# Substitutions in a minibinder against ribonuclease VapC

The target was ribonuclease VapC from Caulobacterales.

Target sequence: MRIVVDSSVLVAIATFEADRAAYMQAMEAAAEILISPMNYVEAGIVLTGKGVFVSRDSFDAWLADYRVMIASEPVVDAVALDAYLRFGKGHHPARLNLADCFAYALAKSLDAPLLYKGDDFLLTDVRSALD

Starting binder sequence: MERYRLSPEERERLKAVLREAFRRYAPEVVDLVDEKIDELLSGGAFTRQDLFQVLAEILAIAKELNPEAFGGSSFIRLEIEIDLIINAGLEAAE

Co-folded model of the target and the binder:
């Protein structure tokens, strides 16, 4: 099964959060693990800012260890804008931010479930990889 | 965050299960498990973060010594097994 991962999952794993095992189990079970370029950048900024990784090369090596690949589809930008207008802050109780919209858009464009932390996408129509 | 102390018996049980997990996936560093865990615990109380950081150091050494053993799914599986062992052990100590 192909899954898309949100930045929140990578942060939870890399910072040893208590719920990380469930995310790692879903990733181990997946045939492909994909991340939007926007979420790759977001996770990279957060994790280097926390000092977890000293360089982009170390972050990239860690992603490879977890079999995470960057992927985008031709229509993702348009779908991400539509997602913001539908589910974004100021438009909907889901209150998706920009990066959330790209995670959502990639998952919807690939018809794949999204692996995300907590309730971040619960009020959207994206399928959860933990269901 | 929450600090833990392990009884001597709990400490030995935790080390034994961790050694077995490392023996299965990264035998090159099994001897380091006792050394590194004992160093951490000599300071008294520790956090979940402290323990996972020590294990991450052992994993980094194992990857340097045998990078072929740490490709893809094998690395993720070892990380999952270690995480489950630690959480179960710390939950029992609460």
């Amino acid at each position: 099964m192909r899954i898309v991962v949100d930045s929140s999952v990578l942060v939870a794993i890399a910072t040893f959060e208590a719920d990380r095992a469930a995310y790692m189990q879903a990733m181990e079970a997946a045939a492909e693990i994909l991340i939007s370029p926007m979420n790759y950048v977001e996770a990279g900024i957060v994790l280097t800012g926390k000092g977890v990784f000293v360089s982009r090369d170390s972050f990239d090596a860690w992603l490879a260890d977890y079999r995470v690949m960057i992927a985008s589809e031709p229509v993702v930008d348009a779908v991400a804008l539509d997602a913001y207008l539908r589910f974004g802050k100021g438009h909907h109780p889901a209150r998706l931010n920009l990066a959330d919209c790209f995670a959502y858009a990639l998952a919807k464009s690939l018809d794949a479930p999204l692996l995300y932390k907590g309730d971040d996408f619960l009020l959207t129509d994206v399928r959860s990889a933990l269901d | 965050m929450e600090r833990y102390r392990l009884s001597p018996e709990e400490r030995e049980r935790l080390k034994a299960v961790l050694r077995e997990a490392f023996r299965r996936y990264a035998p090159e560093v099994v001897d380091l498990v006792d050394e590194k865990i004992d160093e951490l615990l000599s300071g008294g109380a520790f956090t979940r973060q402290d323990l996972f950081q020590v294990l991450a150091e052992i994993l980094a050494i194992a990857k340097e010594l045998n990078p072929e053993a740490f490709g893809g799914s094998s690395f993720i599986r070892l990380e999952i097994e270690i995480d489950l062992i630690i959480n179960a052990g710390l939950e029992a100590a609460e």

All structures and binding effects described here were predicted by computation, and none was measured.

## Candidate 1: p.Lys63Tyr

Tyrosine replaced Lys63 in binder helix 3, which formed a salt bridge with target Asp65. The substitution was expected to hurt binding, so the starting design remained the template, the best design so far. The candidate could not be placed reliably on the target, perhaps because a neutral ring cannot replace a charge pair.

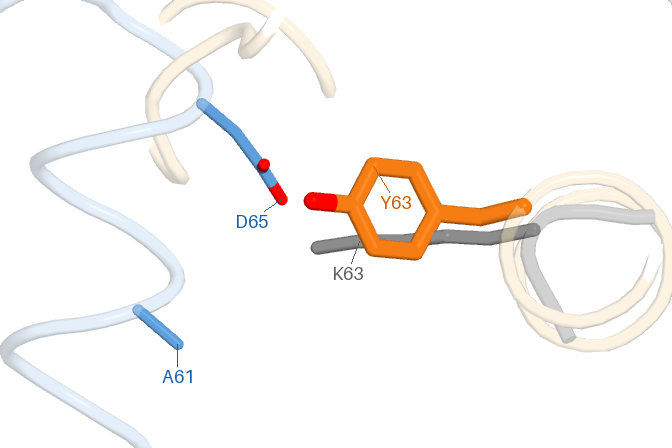
Binder p.Lys63Tyr overlaid on the template's pose near target Ala61 and Asp65, with the old side chain gray, the new one orange and target residues blue. Throughout, dashed lines are the polar contacts of just the one model drawn; some don't hold up in repeat predictions, and the text doesn't count them.

## Candidate 2: p.Ser73Tyr + p.Ile80Arg + p.Asp83Trp

In binder helix 4, Ser73 grazed target Arg67, while Ile80 lay against target Met24, Gln25 and Glu28. Binder Asp83 paired with target Arg20 and touched Ala21 and Met24. Enlarging all three was predicted to hurt. No clear binding arrangement emerged. Crowding against the target helix was plausible, but no single substitution could be blamed.

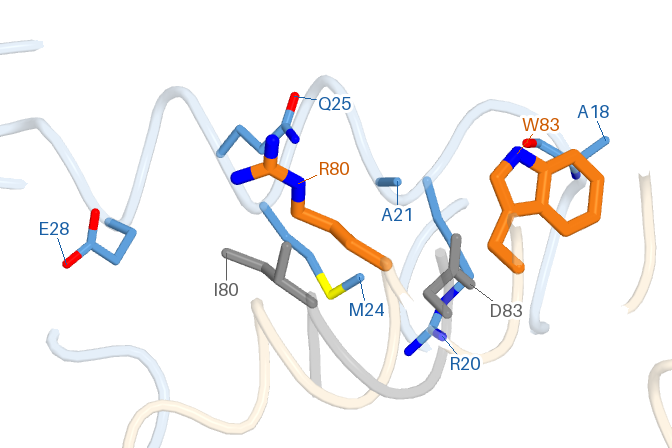
Binder p.Ile80Arg + p.Asp83Trp overlaid on the template's pose beside target Arg20, Ala21, Met24, Gln25 and Glu28.

## Candidate 3: p.Lys63Asn

Binder Lys63, the partner of target Asp65, became asparagine. This was expected to hurt, and the binder's placement was uncertain. Like tyrosine, asparagine is neutral, which suggested that the positive charge mattered.

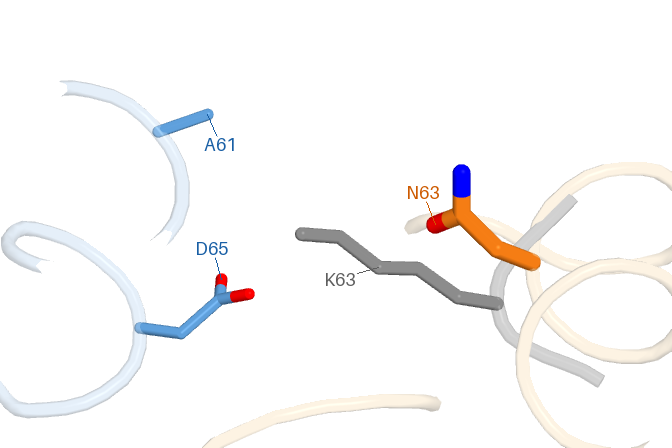
Binder p.Lys63Asn on the template's pose, near target Ala61 and Asp65.

## Candidate 4: p.Gln49Lys + p.Glu79Phe

Gln49 in binder helix 3 rested on target Phe16, and Glu79 in helix 4 paired with target Arg20 while touching Met24. The prediction was that replacing both would hurt. The complex could not be modelled with confidence. Losing the salt bridge or putting a charge beside the target's ring could each have contributed.

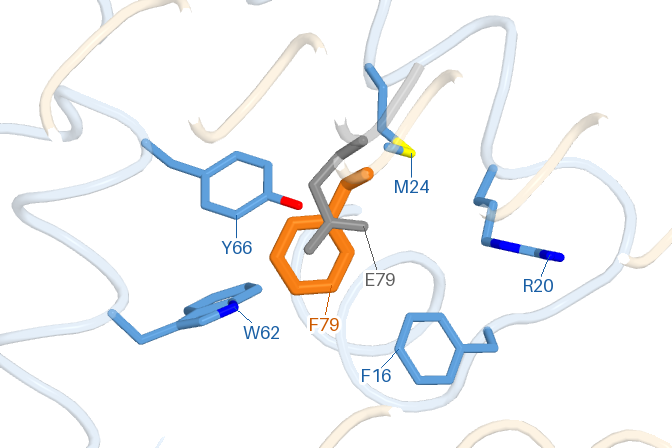
Binder p.Glu79Phe among target Phe16, Arg20, Met24, Trp62 and Tyr66.

## Candidate 5: p.Phe52His + p.Phe75Ile + p.Glu79Asp

Phe52 in binder helix 3 contacted target Phe16. In helix 4, Phe75 met target Asp65 and Tyr66, and Glu79 met target Arg20 and Met24. Together, the substitutions were expected to help, and this candidate became the template.

His52 kept target Phe16, Ile75 kept only target Asp65, and Asp79 hydrogen-bonded to target Tyr66. Elsewhere, binder Ile76 gained target Met27, binder Lys63 lost its salt bridge, and binder Asp83 lost its packing against target Arg20 and Ala21. The shorter acid may have suited the tyrosine hydroxyl, though its effect was not isolated.

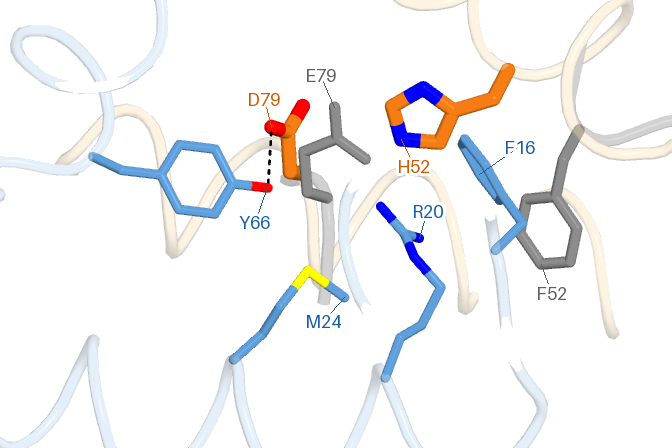
Binder p.Glu79Asp + p.Phe52His with target Phe16, Arg20, Met24 and Tyr66.

## Candidate 6: p.Ile80Asn

Asparagine replaced binder Ile80, which nestled against target Met24, Gln25 and Glu28. It was predicted to hurt badly, leaving no dependable pose. The two side chains are similar in size, so the likely cost was putting a polar amide against methionine and the nonpolar stems of its neighbors.

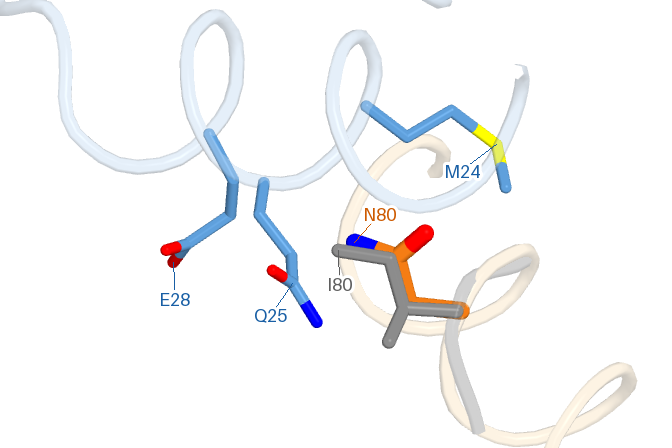
Binder p.Ile80Asn overlaid on the template's pose against target Met24, Gln25 and Glu28.

## Candidate 7: p.Gln49Glu

Binder Gln49, still resting on target Phe16, traded its amide for an acid. This was expected to hurt. The new contacts were uncertain, but with shape nearly unchanged, the penalty probably came from charge beside a hydrophobic ring.

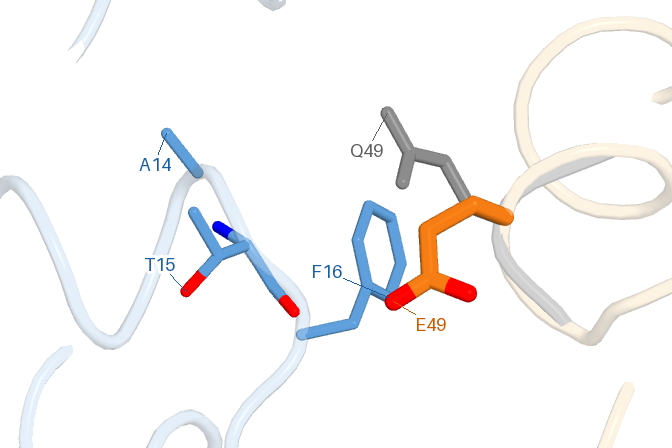
Binder p.Gln49Glu on the template's pose, beside target Ala14, Thr15 and Phe16.

## Candidate 8: p.Asp83Ser

Serine replaced binder Asp83, which held a salt bridge to target Arg20. The substitution was predicted to help greatly and was carried forward.

Ser83 hydrogen-bonded to target Arg20 and fitted against both Arg20 and Ala21. Binder Arg48, His52 and Ala56 gained contacts with target Ala18, Arg20 and Phe16, respectively, while binder Gln49 and Ile76 eased away from target Phe16 and Met27. A smaller polar residue may have let the surfaces settle together, outweighing the lost charge pair.

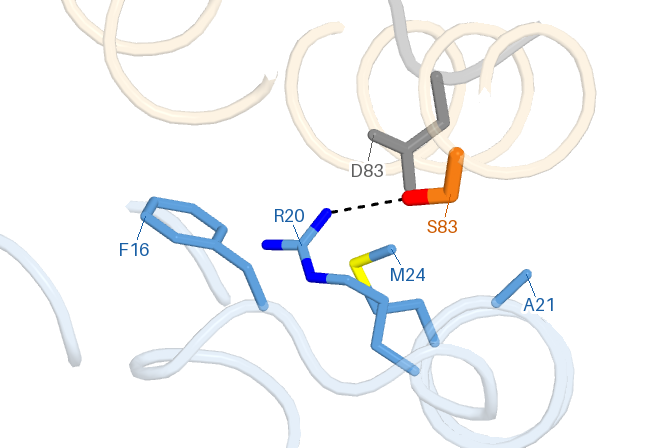
Binder p.Asp83Ser with target Phe16, Arg20, Ala21 and Met24.

## Candidate 9: p.Arg77Leu

Arg77 in binder helix 4 lay along target Glu28 and formed a salt bridge with it. Leucine there was expected to hurt severely. The binder found no convincing placement, plausibly because a short hydrocarbon offered the acid neither charge nor hydrogen bonds.

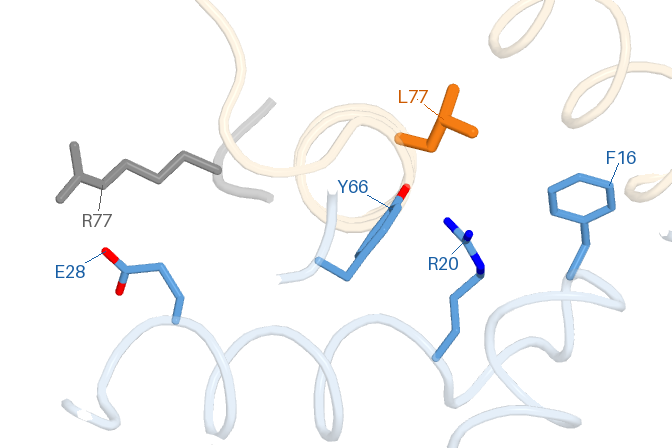
Binder p.Arg77Leu overlaid on the template's pose, with target Phe16, Arg20, Glu28 and Tyr66.

## Candidate 10: p.Ala56Asp

Aspartate replaced Ala56 in binder helix 3, which touched target Phe16. According to the prediction, this hurt. Asp56 still reached the ring, but binder Ile76 lost contact with target Arg67. Partly shielding an acid from water probably made this contact costlier than alanine's.

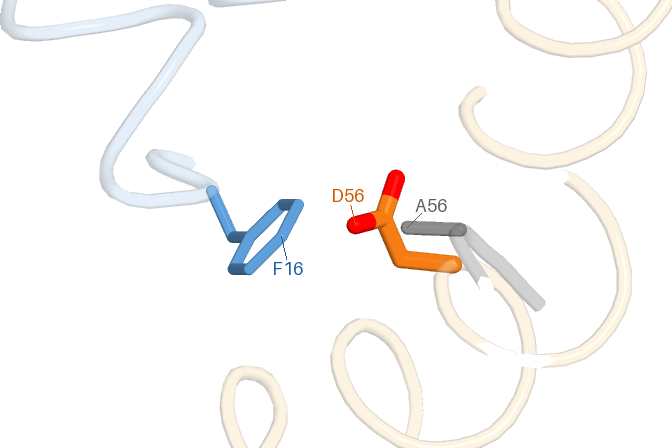
Binder p.Ala56Asp beside target Phe16.

## Candidate 11: p.Val17Phe + p.Ile75Phe

Val17 in binder helix 1 had no consistent target contact, and binder Ile75 touched target Asp65. Phenylalanine at both positions was expected to help, and both entered the template.

Phe75 reached target Tyr66 as well as Asp65, while binder Phe17 stayed off the interface and binder Ser83 lost its packing against target Arg20. The restored aromatic contact was the simplest explanation, although Phe17 might have acted through the binder's fold.

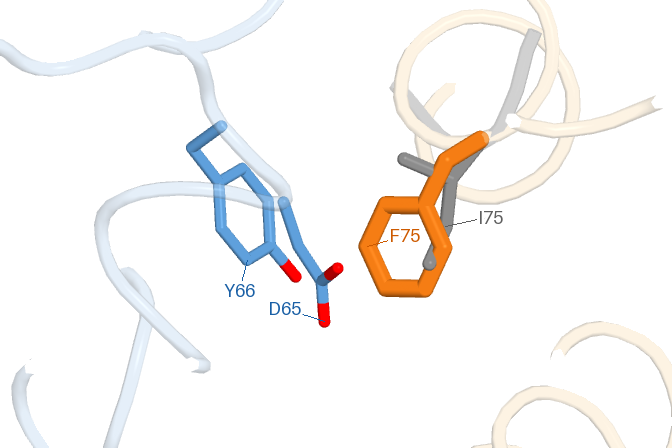
Binder p.Ile75Phe beside target Asp65 and Tyr66.

## Candidate 12: p.Ala56Lys + p.Phe75Tyr + p.Ile80Val

Three nonpolar binder residues changed: Ala56 on target Phe16, Phe75 on target Asp65 and Tyr66, and Ile80 on target Met24, Gln25 and Glu28. The combination was predicted to hurt greatly, and its geometry remained unresolved. An added charge, an added hydroxyl or a missing carbon could each have disturbed the packing.

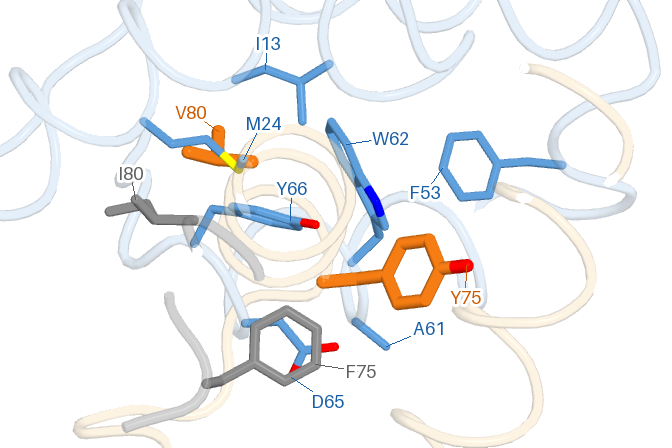
Binder p.Ile80Val + p.Phe75Tyr on the template's pose, with target residues including Met24, Trp62, Asp65 and Tyr66.

## Candidate 13: p.Phe75Asn

Binder Phe75, lying against target Asp65 and Tyr66, became asparagine. This was expected to hurt a great deal, and no trustworthy pose resulted. A small amide presumably lacked the nonpolar surface that phenylalanine, and to some extent isoleucine, supplied.

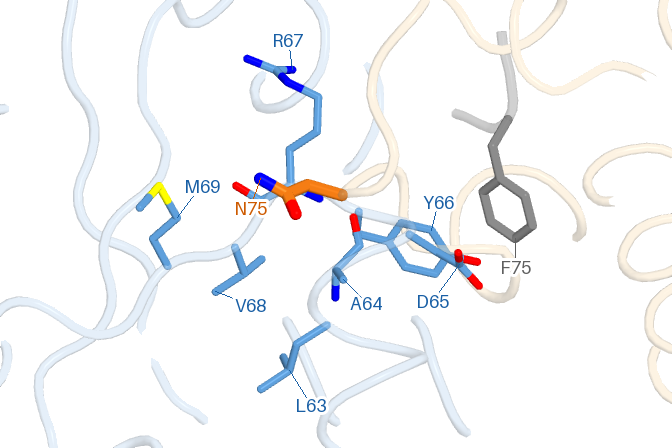
Binder p.Phe75Asn overlaid on the template's pose beside target Leu63 through Met69.

## Candidate 14: p.Gln49Arg + p.Asn87Leu

Binder Gln49 now only brushed target Thr15 and Phe16, while Asn87 in helix 4 hydrogen-bonded to the backbone of target Ala18. Predictions indicated that the two substitutions would hurt substantially.

Arg49 gained a hydrogen bond to the backbone of target Thr15, but Leu87 scarcely reached target Ala18. Leucine's side chain cannot hydrogen-bond, which may explain the result, although the new charge at binder position 49 could also have been costly.

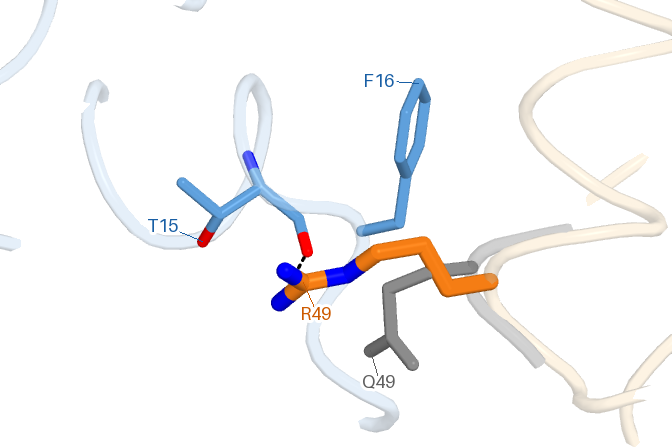
Binder p.Gln49Arg with target Thr15 and Phe16.

## Candidate 15: p.Lys63Glu

In this template, binder Lys63 again formed a salt bridge with target Asp65. Reversing its charge was expected to hurt severely. The binding arrangement was unclear, but repulsion between acids would fit a heavier penalty than the neutral replacements incurred in the starting design.

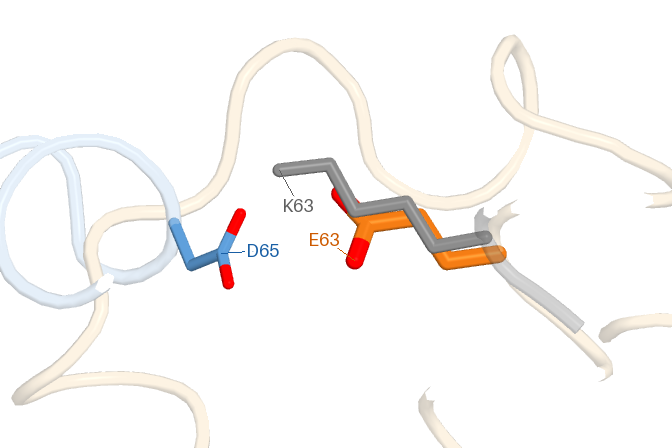
Binder p.Lys63Glu on the template's pose, beside target Asp65.

## Candidate 16: p.Gln53Arg + p.Ile76Phe + p.Ser83Asp

Gln53 in binder helix 3 skimmed target Phe16, and Ile76 in helix 4 sat among target Met24, Glu28, Tyr66 and Arg67. Binder Ser83 hydrogen-bonded to target Arg20 and touched Ala21. Changing all three was predicted to hurt badly, and the complex had no well-defined pose. Restoring aspartate probably contributed, given candidate 8, and a rigid ring at binder position 76 may have added crowding.

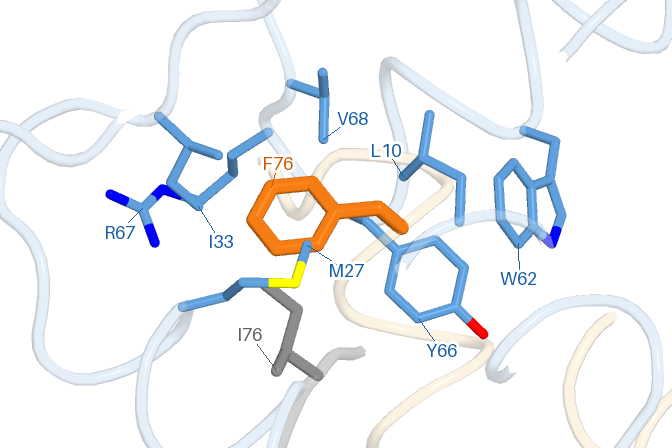
Binder p.Ile76Phe overlaid on the template's pose, with target residues including Met27, Trp62, Tyr66 and Arg67.

## The final template

Candidate 11 was the best overall, with predicted binding far better than the start. It carried p.Val17Phe + p.Phe52His + p.Glu79Asp + p.Asp83Ser, position 75 having returned to phenylalanine.

Final binder sequence: MERYRLSPEERERLKAFLREAFRRYAPEVVDLVDEKIDELLSGGAFTRQDLHQVLAEILAIAKELNPEAFGGSSFIRLDIEISLIINAGLEAAE

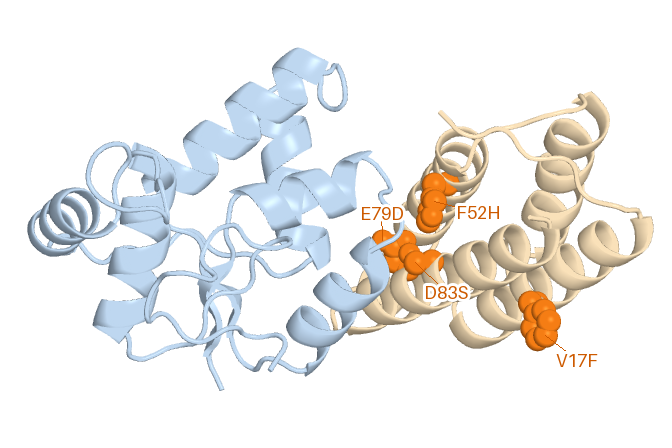
The final complex, with the target pale blue, the binder pale orange and side chains that differ from the start as orange spheres.

## What VapC wanted from a binder

The predictions favored a nonpolar center on binder helix 4, with Phe75 against target Tyr66 and Asp65, and Ile76 and Ile80 around target Met24. On helix 3, His52 and the small Ala56 covered target Phe16.

Around that center, they favored matched charges, with binder Lys63 facing target Asp65 and binder Arg77 facing target Glu28. In the final model, binder Asp79 engaged target Arg20 and Tyr66, and binder Asn87 bonded to the backbone of target Ala18. At binder position 83, small, polar serine was preferred even over a salt-bridging aspartate.

The predictions argued against removing the positive charges at binder positions 63 and 77, placing polar amides at 75 or 80, and adding acids at 49 or 56 beside target Phe16. Positive charges at 49 or 56 and extra bulk at 76, 80 or 83 also looked unfavorable, though these were tried only in combination.